Reshaping a nanobody against a reactive intermediate/imine deaminase

The starting design is a nanobody modelled against a helix and neighbouring loops and strands of a reactive intermediate/imine deaminase from Actinomycetes. All structures and verdicts on binding here come from prediction, with nothing measured.

Target: MEKLTSNELPRPAGPYSHVVVANGFAFTAGFGPHDPVTGELPDGIEAQTEAVIRNVERALAAVNLDLSSVVKVTAHLADLADFAAYNRVYERMFPAPYPVRTTVGSQLSGFLVEIDVVAALPQ

Starting nanobody: EVQLVESGGGLVQPGGSLRLSCAASGRTSSLRRMAWFRQAPGQEREFVAGITLRSGITLYADSVRGRFTNSRDNSKNTLYLQMNSLRAEDTAVYYCAAMDRLRVLLKDRAEDYDYWGQGTLVTVSS

Modelled complex:
């Protein structure tokens, strides 16, 4: 079992790892839309969804995986009225065939969307 | 088969810049990740910078972060390394490397890469 952080990602905002590799899976932390260098947030749900998915991609790249490796997505939206806009960006960025997904409304601290994923390691 | 050819090495003063190129040919559509490694005399090959080919995520060794930029052209056949603010400790033979499968890497090691160029020498000296 390996627990890692990556300098390509925003510094953890608390006591957690960016990625844990265990038992044939990679588990990522939840990522907000923060720029990995500046910490700045882009405006609006579409730009933020893209920024979040790019941070997920950075986490996967740290262990040499990509979005095609993802088996499960958990997404938190500050406002479920944003679902259609979030989903449009998600469909553009994730490759088919798609992982299983749960999207829920959640109280988020200062941003509109947070995503974590589970990826399967290649055989 | 995949072939990698580096170019752009040379002699440069401290604080100067160089741009390295790696031309890839052959069955390049199977590639998943490309990287630059470097080797100074008496040292092991050291990871410098990488790029994932599907997502375009760049990764950097801490020693070069902020000074070196990895990029790829639209054809996806040429990888570039822009090296700025060069220091004497950047002197090395720089190698282009590639791998054609996904697998977990806890760090980028030379033994995990399948294809290698012959290298291009960079000398940083007054």

Numbering runs sequentially along each chain, without an antibody scheme. The binder's CDR2 lies against target helix residues E57, R58 and A61, while its framework meets target N7 and E8. CDR3 follows the target's V63–D66 stretch and reaches E2, V21 and L121. From CDR1, R33 hydrogen-bonds to target N64 and the backbone of A61. All substitutions are in the binder, and each mutant is built on the best design so far and compared with it.

We begin with L105→I in CDR3, where leucine rests on target N64 and makes a backbone hydrogen bond with V63. The change is predicted to be advantageous, and it is carried forward. Isoleucine keeps the same contacts, so they do not explain the gain. Its branching near the backbone may help steady the loop.

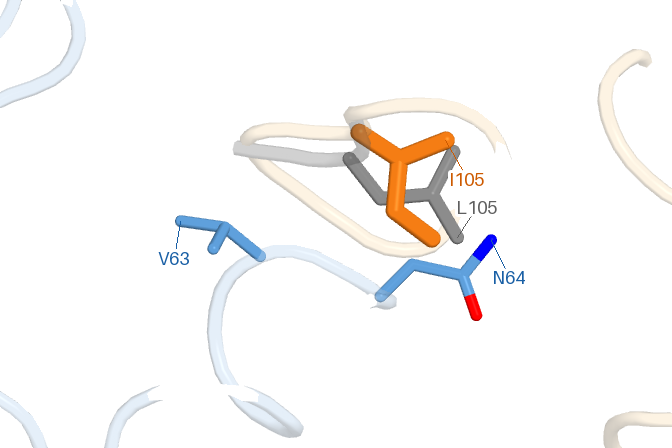
L105→I beside target V63 and N64, with the old side chain gray, the new one orange and target residues blue. Each close-up shows one of several predicted models, with close polar atoms joined by dashes; some don't hold up in repeat predictions, and the text doesn't count them.

S55→R alters a CDR2 serine that touches target E57 and hydrogen-bonds through its backbone to target R54. It is predicted to be severely damaging. The mutant has no reliable placement on the target. Arginine could in principle pair with E57, but it may be too large here, and it brings positive charge near target R54.

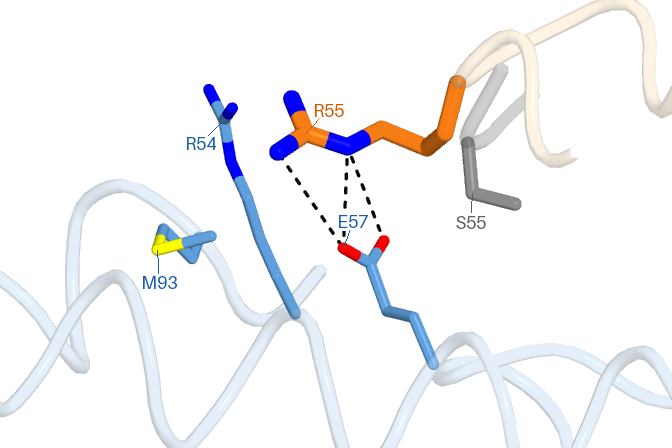
S55→R with target R54, E57 and M93.

In CDR3, L106→H replaces a leucine lying against target E2. This is predicted to be very damaging, and the binding arrangement becomes uncertain. A flat, polar ring may be a poor substitute for a flexible hydrocarbon against these target strands.

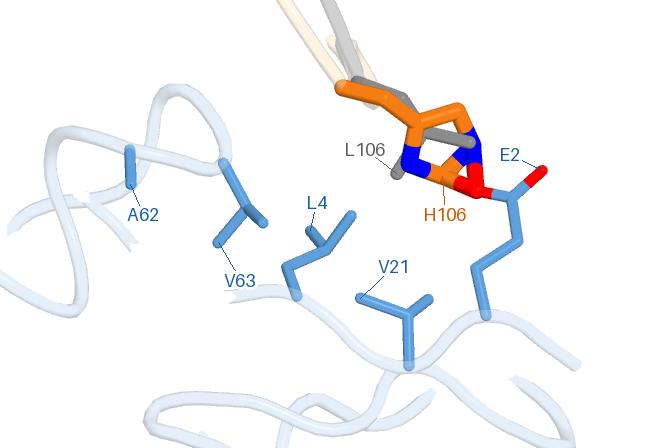
L106→H among target E2, L4, V21, A62 and V63.

L59→V shortens a CDR2 side chain that sits against target E8 and A61. The substitution is predicted to be damaging. Valine only grazes E8, A61 and A62, and binder R33 loses both hydrogen bonds, although binder R54 gains contact with target D66. Leucine's extra reach probably helps seat the neighbouring residues.

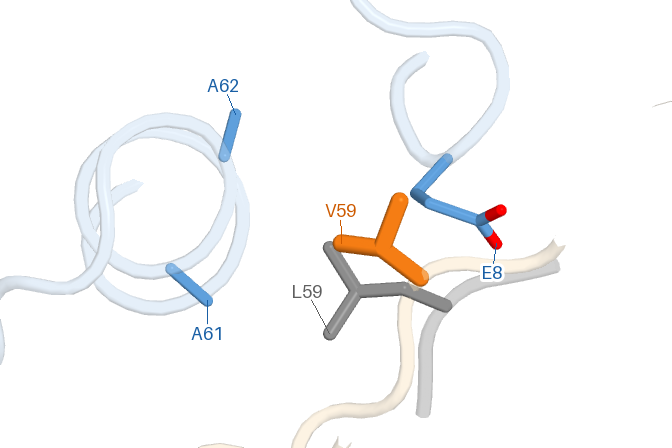
L59→V near target E8, A61 and A62.

L59→N puts an amide in place of that same leucine against target E8 and A61. Here the predicted effect is severely damaging. Asparagine just brushes E8. Binder R54 again settles against target D66, but R33 loses its hydrogen bonds and its packing with target N64. Since asparagine is close to leucine in size, nonpolar character seems to matter as well as reach.

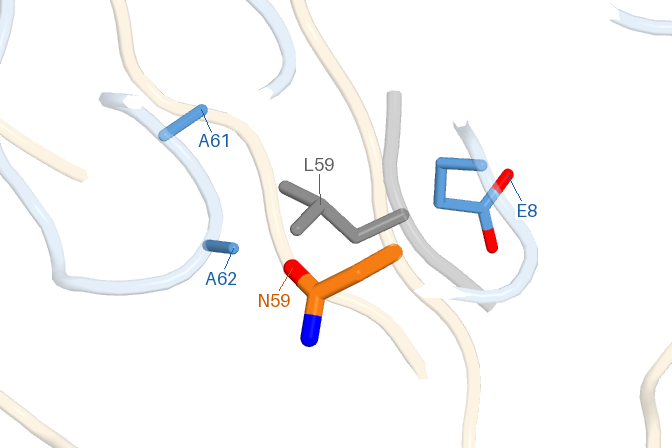
L59→N near target E8, A61 and A62.

R54→L changes a CDR2 arginine that bonds to target D66 and S68 in the starting model but only skims them in the best design so far. It is predicted to be damaging. Leucine lies against D66, while binder R33 loses its packing with target N64. An acidic neighbour presumably favors a positive partner, even a loosely placed one.

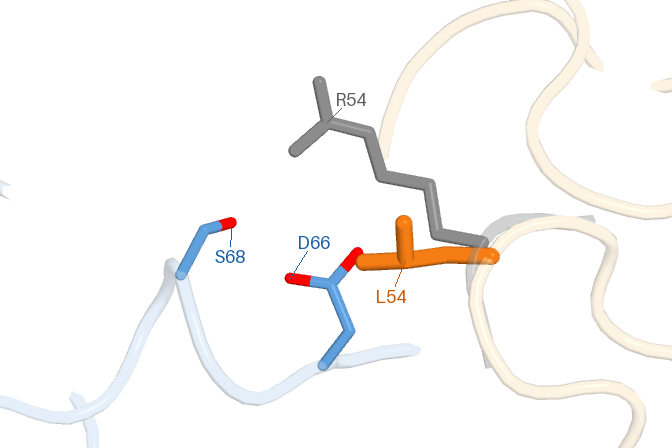
R54→L beside target D66 and S68.

I57→K swaps the CDR2 isoleucine nestled against target E57, R58 and A61. The change is predicted to be highly damaging, and no dependable complex emerges. Isoleucine can cover alanine and the hydrocarbon stems of its charged neighbours, whereas lysine would likely have to bury a charge near R58.

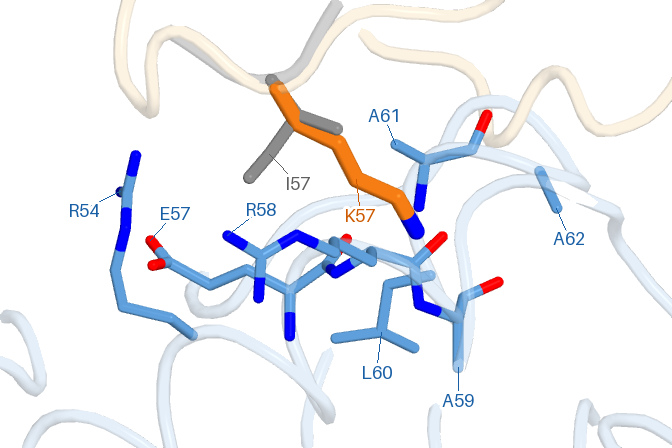
I57→K, overlaid on the earlier design's pose, along target helix residues R54, E57, R58 and A61.

T52→W/L59→Y brings two aromatic rings into CDR2, where threonine lightly touches target A61 and leucine contacts E8 and A61. Together they are predicted to be severely damaging. The model cannot settle where the binder sits. Crowding around A61 is plausible, though neither ring can be blamed individually.

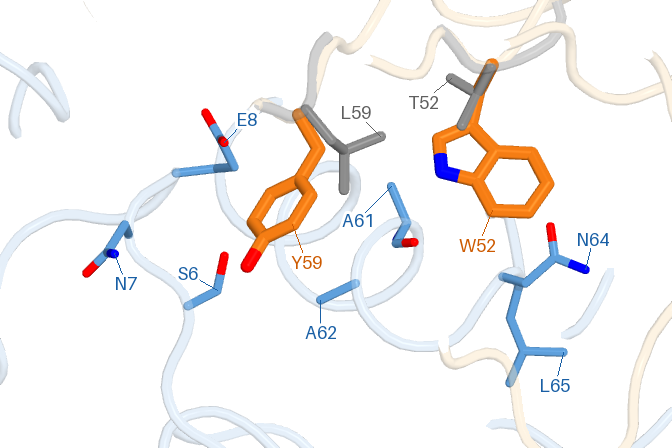
T52→W/L59→Y, overlaid on the earlier design's pose, with target N7, E8, A61 and N64.

R32→E reverses the charge of a CDR1 residue that forms a salt bridge with target D66. The reversal is predicted to be very damaging. Glutamate finds no lasting contact with the target, and repulsion from D66 probably adds to the cost.

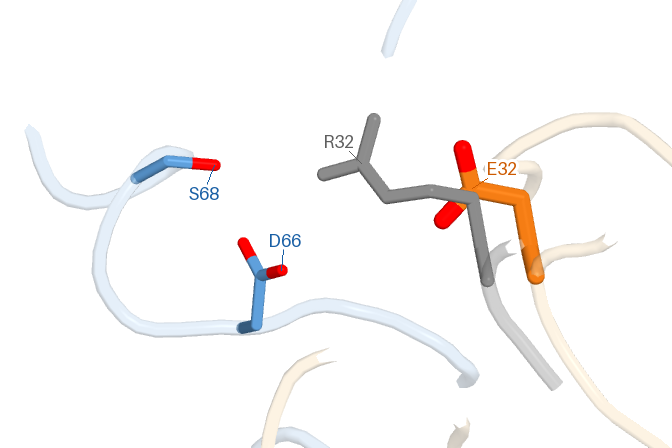
R32→E near target D66 and S68.

V104→A trims a CDR3 valine that now leans on target L65 and L121. This is predicted to be damaging. Alanine makes only faint contact with target V63 and N64. Binder M99 gains contact with N64, but binder L59 lets go of target E8. A single methyl is probably too small to cover the hydrophobic patch.

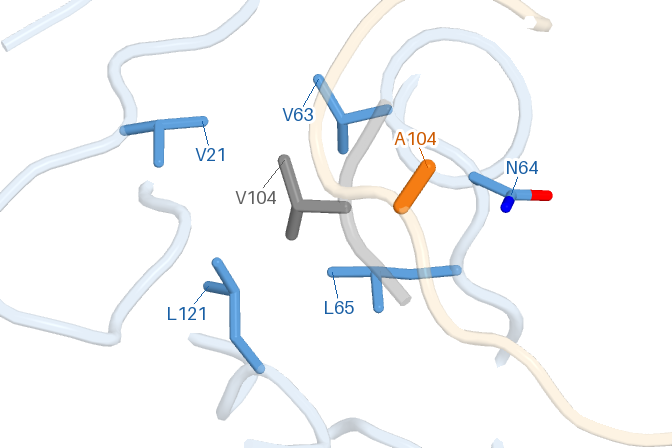
V104→A with target V21, V63, N64, L65 and L121.

L102→Y/V104→D changes both the CDR3 leucine against target D66 and the valine against L65 and L121. The pair is predicted to be severely damaging, leaving no trustworthy binding geometry. A carboxylate would suit those target leucines poorly, but the larger tyrosine could also contribute.

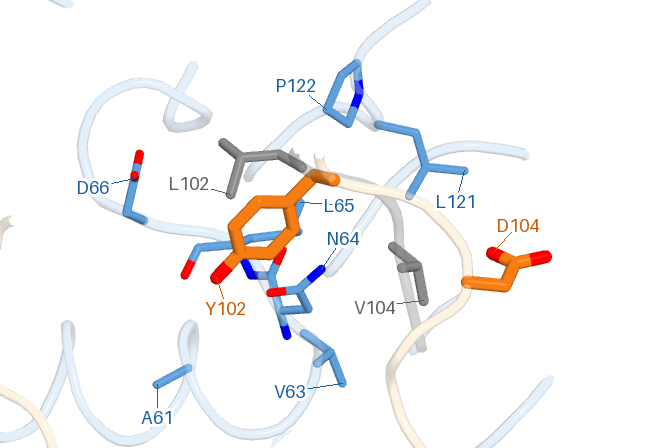
L102→Y/V104→D, overlaid on the earlier design's pose, near target N64, L65, D66 and L121.

R101→Y replaces a CDR3 arginine in marginal contact with target N64. It, too, is predicted to be damaging. Tyrosine has no consistent target partner, and binder I105 loses its backbone hydrogen bond to target V63. That loss suggests position 101 influences the shape of the loop.

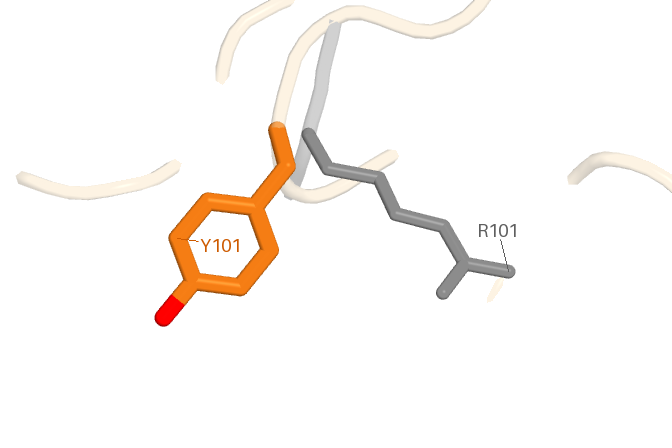
R101→Y, with no target residue close enough to draw.

I57→K/M99→S combines a change at the isoleucine against target E57, R58 and A61 with one at a CDR3 methionine that grazes N64. The combination is predicted to be highly damaging. Again the binder has no reliable position. Lysine alone had this effect, so serine offers no evident rescue and its own influence is unknown.

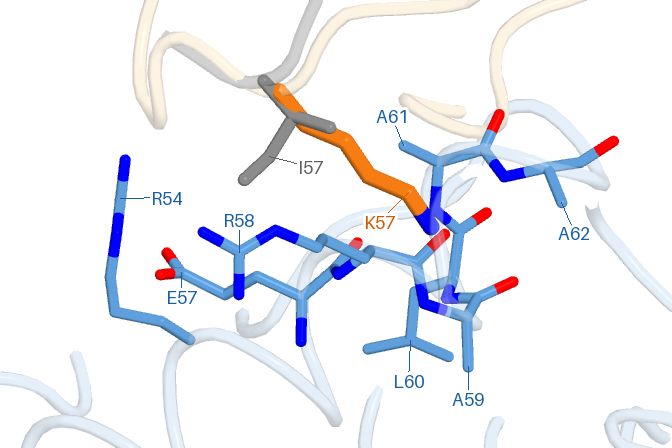
I57→K, overlaid on the earlier design's pose, with target E57, R58 and A61.

T58→V/R103→G alters a threonine that brushes target E8 and a CDR3 arginine whose backbone hydrogen-bonds to target N64. This mutant is predicted to be advantageous and becomes the best design so far. Valine still only skims E8, while glycine bonds backbone to backbone with N64. Binder R101 gains a backbone hydrogen bond to N64 and binder L102 reaches target L65, although binder R32 gives up its salt bridge. Glycine's flexibility may let CDR3 settle closer, but the credit belongs to the pair.

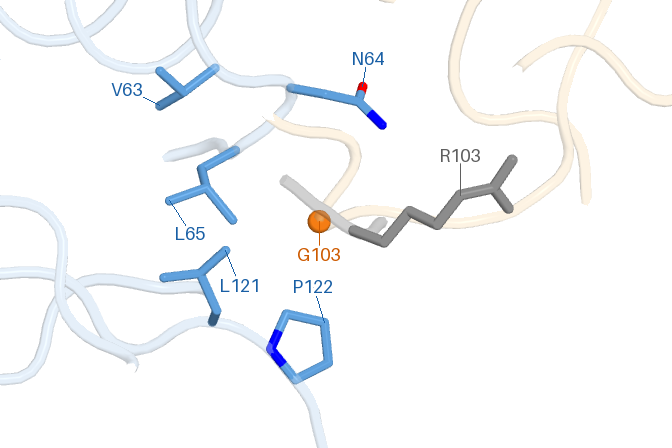
R103→G beside target V63, N64, L65, L121 and P122.

G103→R/L106→K restores arginine where glycine bonds to target N64 and replaces the leucine against target E2 and L4. The result is predicted to be severely damaging. Arginine keeps a backbone hydrogen bond to N64, and lysine touches E2 but not L4. Binder R32 regains its salt bridge with target D66, while binder R54 loses its own and R101 loses its bond to N64. Both a shifted loop and poorer hydrophobic cover could be responsible.

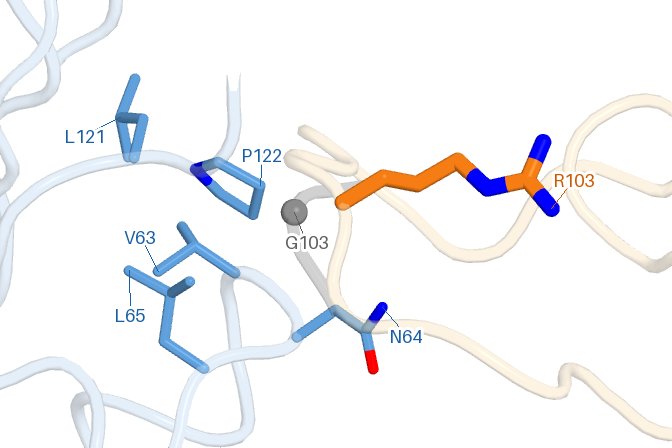
G103→R near target V63, N64, L65, L121 and P122.

The best design overall carries T58→V/R103→G/L105→I. It is predicted to bind far better than the start, with moderate confidence in the modelled interface.

Final nanobody: EVQLVESGGGLVQPGGSLRLSCAASGRTSSLRRMAWFRQAPGQEREFVAGITLRSGIVLYADSVRGRFTNSRDNSKNTLYLQMNSLRAEDTAVYYCAAMDRLGVILKDRAEDYDYWGQGTLVTVSS

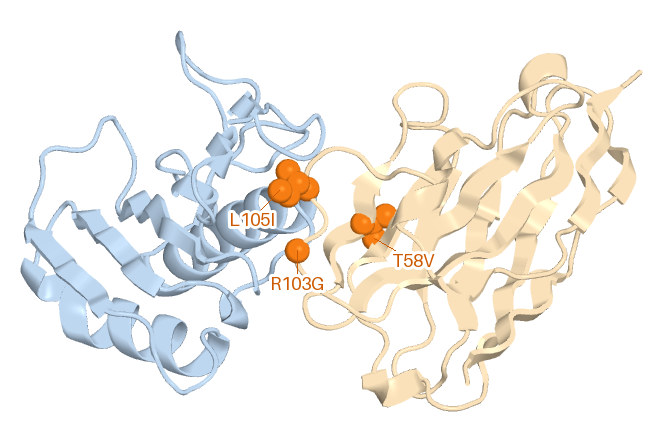
The final complex, with the target pale blue, the binder pale orange and side chains that differ from the start as orange spheres.

For this target, the predictions favor medium-sized hydrophobic side chains at binder positions 57 and 59, against the helix around target A61, with a small residue at 55. In CDR3 they favor valine over alanine at 104, isoleucine at 105, which finally lies against target V21 and L121, and leucine at 106, against E2 and L4. Target N64 anchors hydrogen bonds from binder R33 and the backbone at 101 and 103, where glycine is favored in company with V58. Arginines at binder 32 and 54 suit the area around target D66, and arginine is preferred to tyrosine at 101. The predictions argue against an acid facing D66, paired aromatic bulk beside A61, and shortened, polar or charged replacements for the hydrophobic contacts.